Student: The target is a bacterial DNA methyltransferase, possibly just one domain of it: MTKLYNLKRQKQTRRRLRRDRTKAEAILWSRLRNRQLGYKFRRQYGIGKYVVDFCCPSVKLVVELDGGIHNSPEQAIKDRRRQKFLEDLGLRVKRYLNKDVASNLDDVLKDLFKVCKDLSVGEE

The starting binder is a nanobody, numbered sequentially along its chain: EVQLVESGGGLVQAGGFLRLSCELRGSTLGDYTTAWFRQAPGKEREFVAGMFEMKLYAEFVKGRFTISRDNAKSTVYLQMSSLKPEDTAIYFCARSPQDSFYLGPETFDYWGRGTQVTVSS

The two are predicted to dock like this:
Amino acid sequence: MTKLYNLKRQKQTRRRLRRDRTKAEAILWSRLRNRQLGYKFRRQYGIGKYVVDFCCPSVKLVVELDGGIHNSPEQAIKDRRRQKFLEDLGLRVKRYLNKDVASNLDDVLKDLFKVCKDLSVGEE
Amino acid sequence: EVQLVESGGGLVQAGGFLRLSCELRGSTLGDYTTAWFRQAPGKEREFVAGMFEMKLYAEFVKGRFTISRDNAKSTVYLQMSSLKPEDTAIYFCARSPQDSFYLGPETFDYWGRGTQVTVSS
Repeated sequence: MTKLYNLKRQKQTRRRLRRDRTKAEAILWSRLRNRQLGYKFRRQYGIGKYVVDFCCPSVKLVVELDGGIHNSPEQAIKDRRRQKFLEDLGLRVKRYLNKDVASNLDDVLKDLFKVCKDLSVGEE
Repeated sequence: EVQLVESGGGLVQAGGFLRLSCELRGSTLGDYTTAWFRQAPGKEREFVAGMFEMKLYAEFVKGRFTISRDNAKSTVYLQMSSLKPEDTAIYFCARSPQDSFYLGPETFDYWGRGTQVTVSS
């Protein structure tokens, strides 16, 4: 009972987080596509063994959407390993919370534009 | 038929430099990720550098090697400097039809025969 209940709760949490991430991805993509921010973004972009949510190749920027709650040390370790791998390839990694994309989109876009602009001045 | 032809390998002393070339015949560079891999004896083939809309380098070679391309010649280059004995390997050019940087060798559809680089101490 307790083990099965905990697995069921974890599955419901994963489903909710996946749904929220899918919504946030669609929202952000609707404002990134077609160079709307002045930069070309790719979505679901493969880099090594990872598929990143978005990439702007011209400034070597990776954008990742995040559920925001990390209750597990194991998840924190996995996130650091993923980020180190991408950074070791020379990529900048920027993370946004799914809720901020959904509820504070203009602030997310303003920050993302500033990051792209700063990276452009820093050259390739 | 697509062919990749590497050249420019050889024997150099540690600290030296080489320029590898990879000519794509029967195709253009435009829509393909191109990459250099290397394989030392008894080791697995490993990613060195790749290029499409950006340049990516394995951590162990960043700063010493520069990848570039000449679209008119359908040629990709690897400028190697500050060479170390550990860089001794066969260097392979490869092409992927994908517009992403999957670094596993299995994602590349065409390979050159390789060119030997030997760095003496």

How does it sit?

Tutor: Every structure and effect here is a prediction, with no binding measurements behind it. In the binder's CDR2, Glu53 forms a salt bridge with target Arg42, Met54 rests against target Pro57, Lys60 and Leu91, and Lys55 hydrogen bonds to the Lys60 backbone. In CDR3, Asp99 also pairs with Arg42, while Ser100 through Leu103 run along target Gly46 and Gly48, with Phe101 bonding to both, backbone to backbone.

Student: What does F101M/L103M do to the binder?

Tutor: It is expected to enhance affinity, and this variant becomes the reference. Met101 keeps the backbone bonds and adds packing against target Tyr45. Met103 still touches target Leu89 and gains a backbone bond to Gly48. Flexible side chains may let the loop settle closer, though neither change can be credited separately.

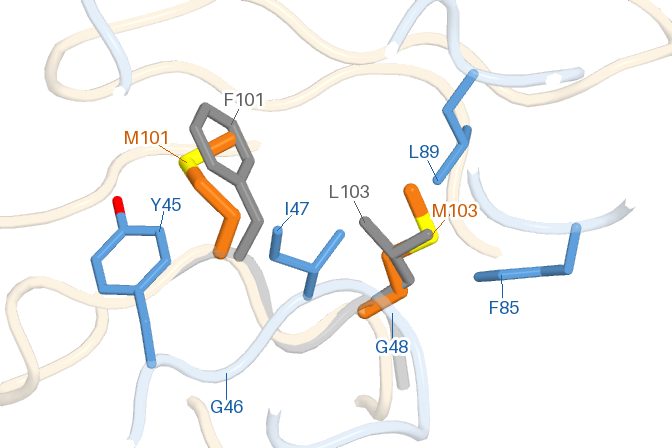
F101M/L103M near target Tyr45, Gly46, Gly48 and Leu89, with old side chains gray, new ones orange and target residues blue. Only one of the repeated predictions is pictured each time, with dashes for its possible hydrogen bonds; the text goes by what most predictions agree on, which may be fewer bonds.

Student: What about Y57E/Y102K?

Tutor: Predicted affinity decreases sharply. Binder position 57 only grazes target Leu89 either way. Tyr102 lay against target Gly46 and Val51, but lysine loses Val51, and binder Ser100 and Met103 lose hydrogen bonds to the target backbone. The ring may help seat the loop, although Glu57 could share the blame.

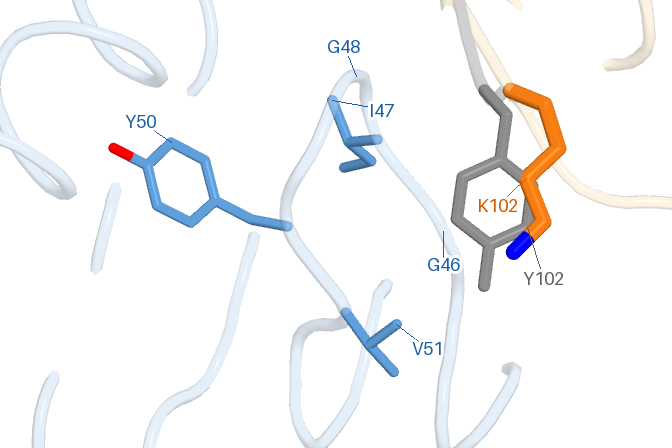
Y102K beside target Gly46 and Val51.

Student: And E53P/D99F?

Tutor: The calculation strongly disfavors it and finds no reliable pose. In the reference, binder Glu53 pairs with target Lys40 and Arg42, and Asp99 with Arg42. Removing both acids plausibly leaves this basic patch without partners, and proline may also distort CDR2.

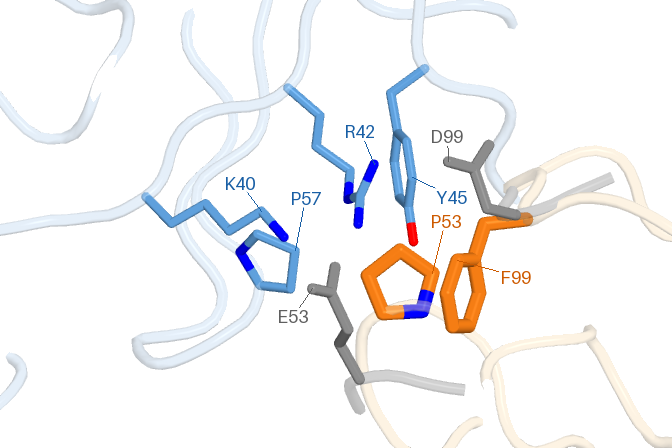
E53P/D99F laid onto the earlier design's pose, near target Lys40, Arg42, Tyr45 and Pro57.

Student: How does K55E/M103S fare?

Tutor: It is predicted to weaken binding greatly. Binder residue 55 keeps its hydrogen bond to the target Lys60 backbone despite the charge reversal. Ser103 still touches target Gly48 but gives up Met103's backbone bond there and its packing on Leu89. That lost nonpolar contact is a likely cost, though the changes are not separated.

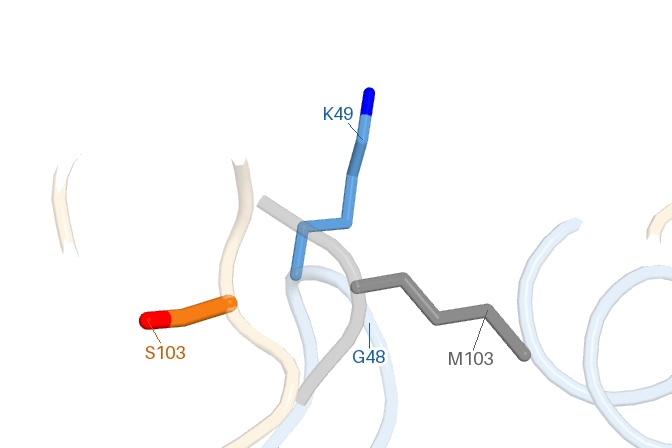
M103S near target Gly48 and Lys49, with the old binder laid onto the new pose.

Student: What happens with D99N?

Tutor: Predicted affinity is essentially unchanged, so the reference stays. Binder Asp99 had a salt bridge with target Arg42 and a hydrogen bond to the Tyr45 backbone, whereas asparagine only brushes them. Aspartate's charge apparently adds little here, perhaps because binder Glu53 also pairs with Arg42.

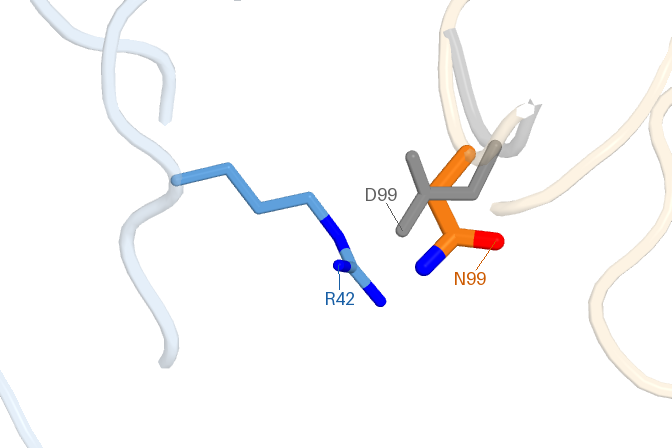
D99N next to target Arg42.

Student: And F52Y/Y57P?

Tutor: This pair is expected to reduce affinity severely. Binder Phe52 lay against target Arg42 and Tyr57 skimmed Leu89, but the variant cannot be placed with confidence. The added hydroxyl might crowd the interface, or proline might disturb the binder's backbone.

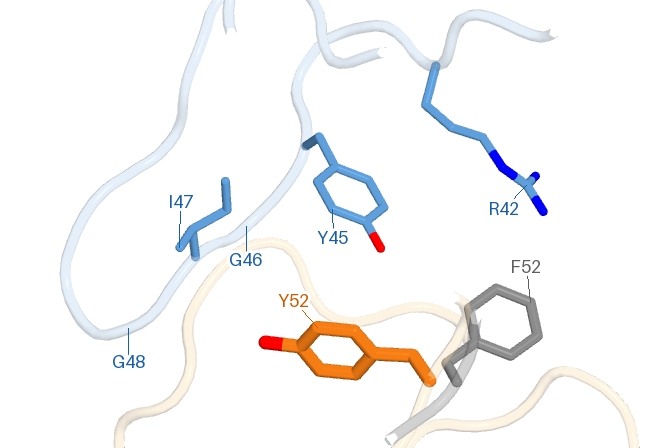
F52Y near target Arg42, Tyr45 and Ile47.

Student: What does M103N do?

Tutor: Predicted affinity drops steeply. Asn103 touches target Phe85, losing methionine's packing on Gly48 and Leu89 and the backbone bond to Gly48. Binder Glu53 also loses its salt bridge to target Lys40. This single change suggests that a short polar side chain suits the nonpolar surface around Leu89 poorly.

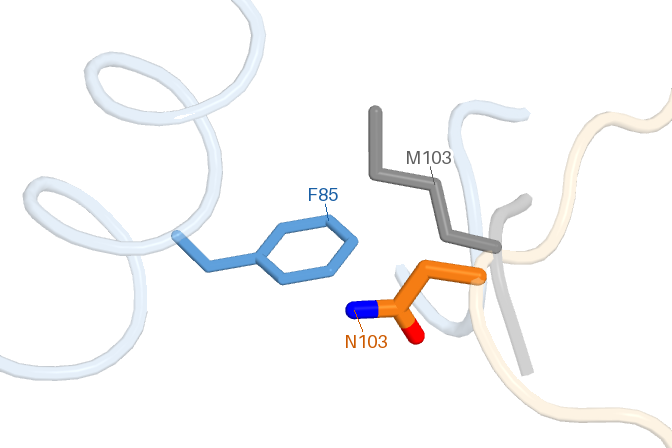
M103N beside target Phe85, with the old binder laid onto the new pose.

Student: How about M54V?

Tutor: It is heavily disfavored by the calculation, with no dependable pose. Binder Met54 reaches among target Ile47, Pro57, Lys60 and Leu91. Valine is hydrophobic too, but short and branched near the backbone, so it probably cannot fill the same space.

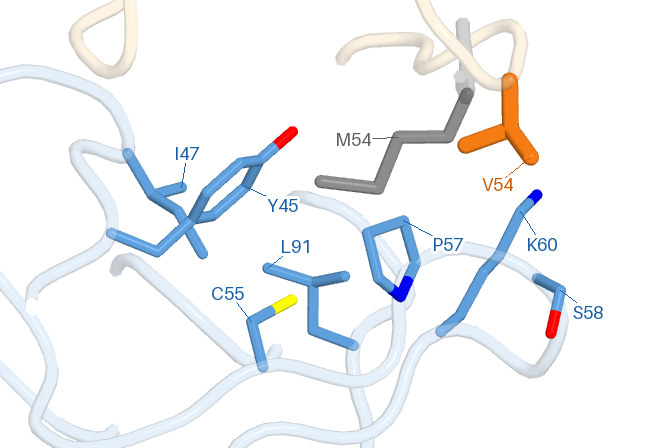
M54V among target Ile47, Pro57, Lys60 and Leu91.

Student: What of D99N/S100D?

Tutor: It is predicted to weaken binding. Asn99 again loses the salt bridge to target Arg42, but that change alone was neutral, which points to position 100. Aspartate still packs against target Tyr45 and Gly46, yet lacks serine's hydrogen bond to the Gly46 backbone. A likely reason is that a hydroxyl can donate such a bond and a carboxylate cannot.

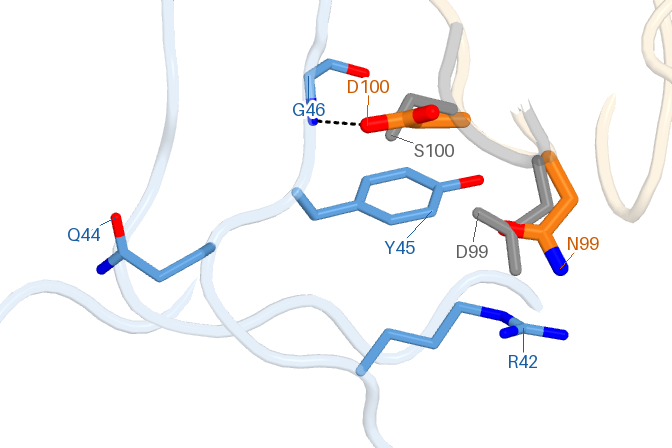
D99N/S100D near target Arg42, Tyr45 and Gly46.

Student: And E53R/L56Y?

Tutor: Predicted affinity decreases greatly, and the pose becomes uncertain. Arginine puts a positive charge where binder Glu53 paired with target Lys40 and Arg42, so repulsion is plausible. Binder Leu56 had only glancing contact with target Ile47 and Leu89, but a bulkier tyrosine could contribute too.

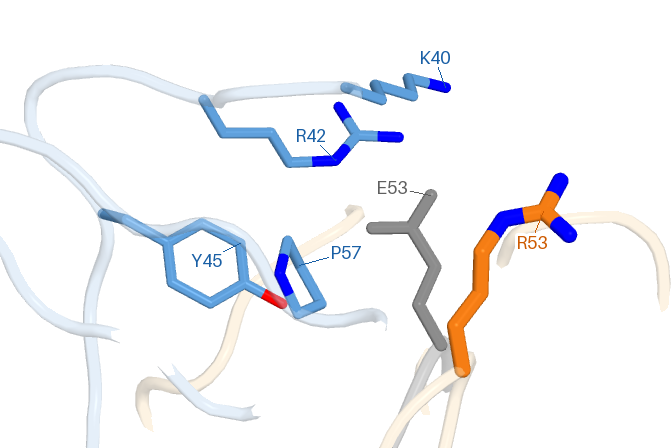
E53R laid onto the earlier design's pose, near target Lys40, Arg42 and Pro57.

Student: What does the calculation make of F52W/L56D?

Tutor: It disfavors the pair strongly and yields no trustworthy pose. Tryptophan may be too large where binder Phe52 meets target Arg42, while Asp56 brings a charge near the nonpolar target Ile47 and Leu89. Either could be responsible.

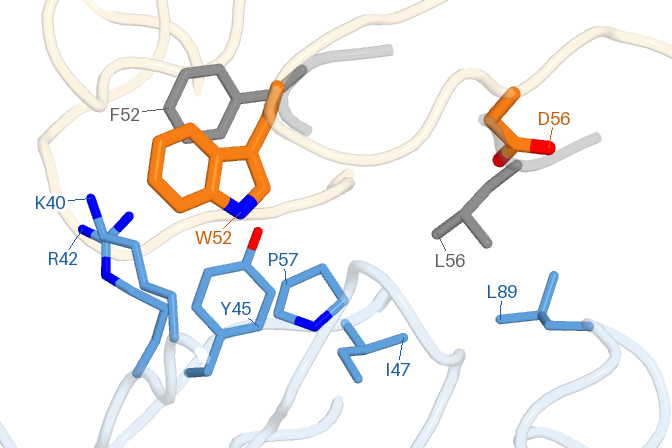
F52W/L56D near target Arg42, Ile47 and Leu89.

Student: How does L56Y/D99L compare?

Tutor: It is expected to reduce affinity markedly, again without a credible pose. Leu99 cannot form aspartate's salt bridge with target Arg42, but uncharged asparagine was tolerated, so lost charge alone is a poor explanation. A greasy side chain beside the arginine may be the trouble, or else binder Tyr56, which also appeared in E53R/L56Y.

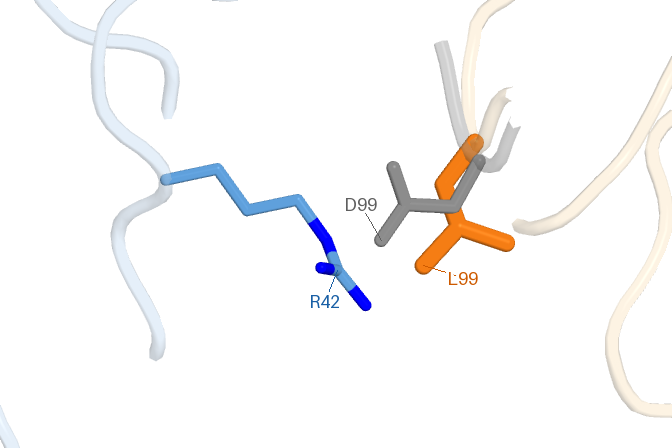
D99L laid onto the earlier design's pose, beside target Arg42.

Student: What about M101L?

Tutor: Predicted affinity falls a long way, and no convincing placement emerges. Binder Met101 packs against target Tyr45 while its backbone bonds to Gly46 and Gly48. Leucine's shape might disrupt that fit, but the larger phenylalanine made those bonds in the starting design, so the contacts do not really explain the loss.

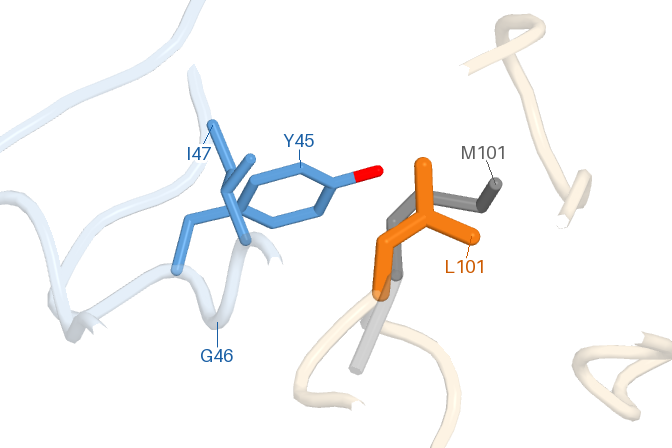
M101L near target Tyr45, Gly46 and Ile47.

Student: And Y102W/M103L?

Tutor: Predicted binding stays about level, and the reference is kept. Trp102 retains target Gly46 and Val51 and spreads onto Lys49 and Tyr50. Leu103 preserves the packing on target Gly48 and Leu89 but loses the backbone bond. The effects may cancel, or both may be small.

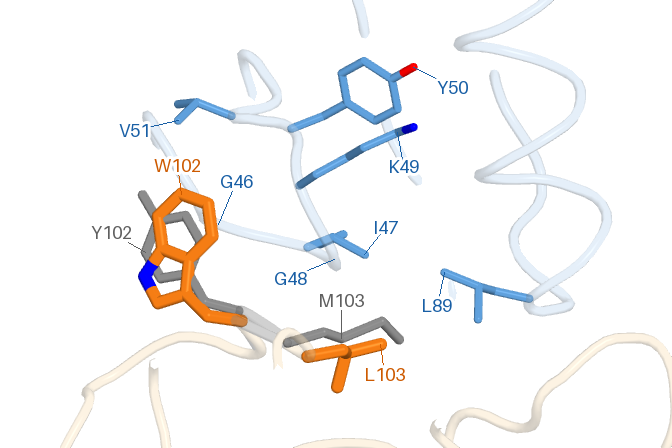
Y102W/M103L along target Gly48, Lys49, Tyr50, Val51 and Leu89.

Student: What happens with M54F/Y102G?

Tutor: It is predicted to weaken binding drastically, leaving the pose unresolved. A rigid ring may not fit where binder Met54 threads between target Ile47, Pro57, Lys60 and Leu91. Glycine, meanwhile, removes the binder ring that covered target Val51, so the cause is ambiguous.

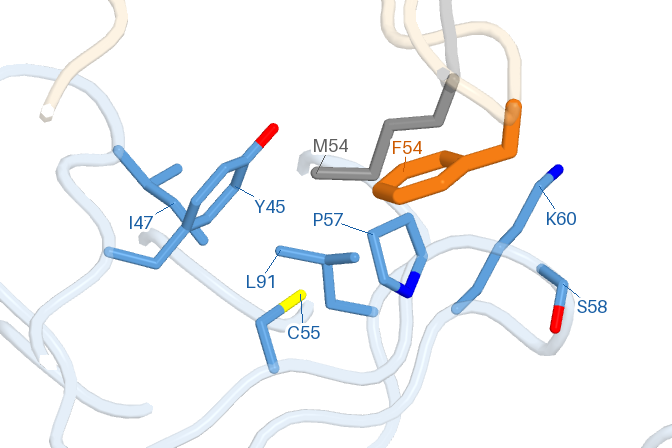
M54F among target Ile47, Pro57, Lys60 and Leu91.

Student: How does Y102F/G104Q fare?

Tutor: Predicted affinity increases, making this the new reference. Phe102 keeps the packing on target Gly46 and Val51, so tyrosine's hydroxyl seems dispensable. Binder Gly104 had no steady contact, whereas glutamine reaches target Lys49. That may outweigh the lost contacts of binder Phe52 with Arg42 and Ser100 with Tyr45, though neither change is isolated.

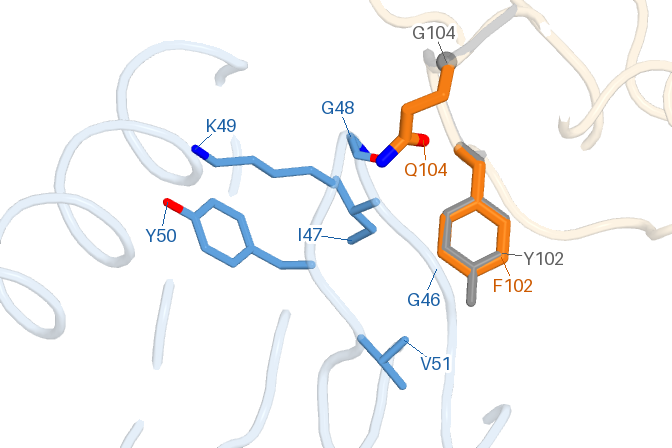
Y102F/G104Q near target Gly46, Lys49 and Val51.

Student: And Y57H/F102M?

Tutor: The calculation disfavors it by a wide margin. His57, like tyrosine, hardly meets target Leu89. Met102 keeps target Gly46 but loses Val51, as lysine did, and binder Asp99 loses its bond to the Tyr45 backbone. This again suggests a ring suits position 102, although both of those variants also replace binder Tyr57.

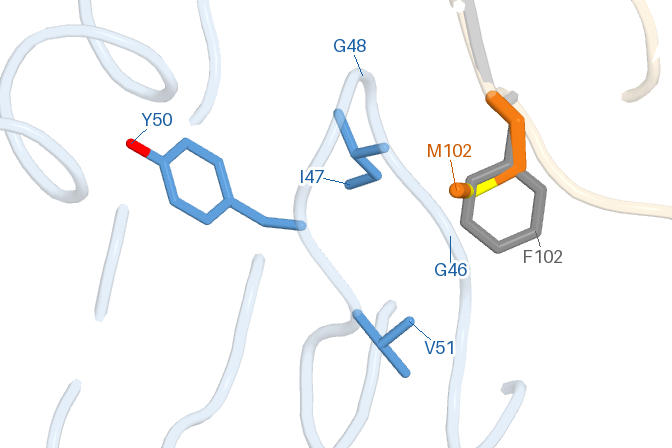
F102M beside target Gly46 and Val51.

Student: What does D99E do?

Tutor: It is expected to enhance affinity and is carried forward. Glu99 keeps the salt bridge with target Arg42 and now packs against it, while giving up the bond to the Tyr45 backbone. Binder Phe52 also regains contact with Arg42. Since removing aspartate's charge mattered little, the gain plausibly comes from the longer side chain fitting the arginine better.

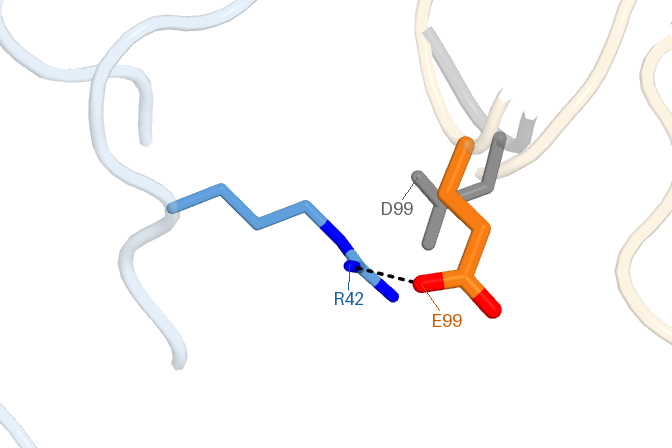
D99E next to target Arg42.

Student: Which design comes out best overall?

Tutor: That one, which combines D99E/F101M/Y102F/L103M/G104Q. It has a confidently modelled interface and far higher predicted affinity than the start: EVQLVESGGGLVQAGGFLRLSCELRGSTLGDYTTAWFRQAPGKEREFVAGMFEMKLYAEFVKGRFTISRDNAKSTVYLQMSSLKPEDTAIYFCARSPQESMFMQPETFDYWGRGTQVTVSS

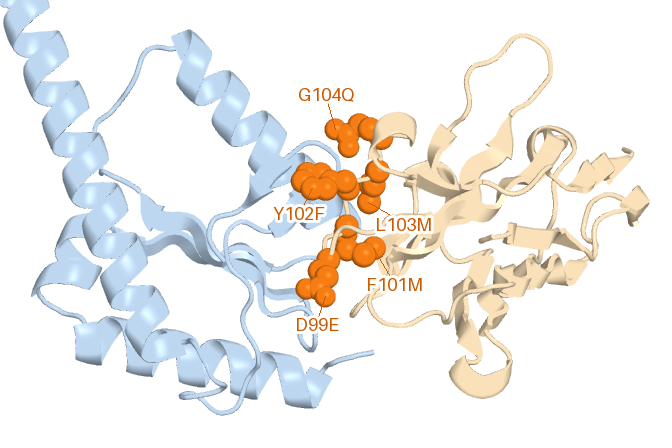
The whole final complex, with the target pale blue, the binder pale orange and side chains that differ from the start as orange spheres.

Student: So what does this target want from a binder?

Tutor: The predictions favor a CDR3 that lies along target Gly46 and Gly48, whose lack of side chains leaves the backbone accessible. On the binder, that means serine at 100 for its hydrogen bond, methionine at 101 against Tyr45, and a nonpolar residue at 103, such as methionine, against Leu89. With less certainty, they favor an aromatic ring at 102 over Val51 and glutamine at 104 beside Lys49.

They also favor glutamates at binder positions 53 and 99, facing the target's Lys40 and Arg42 patch, and a long, flexible methionine at 54, reaching Pro57, Lys60 and Leu91.

The clearest things to avoid in the binder are valine at 54, leucine at 101, asparagine at 103 and, probably, aspartate at 100. Paired changes also argue for caution about removing the acid at 53, putting greasy residues at 99, or replacing Phe52, Leu56 or Tyr57. Even a conservative swap can be costly in these predictions, so shape deserves as much attention as chemistry.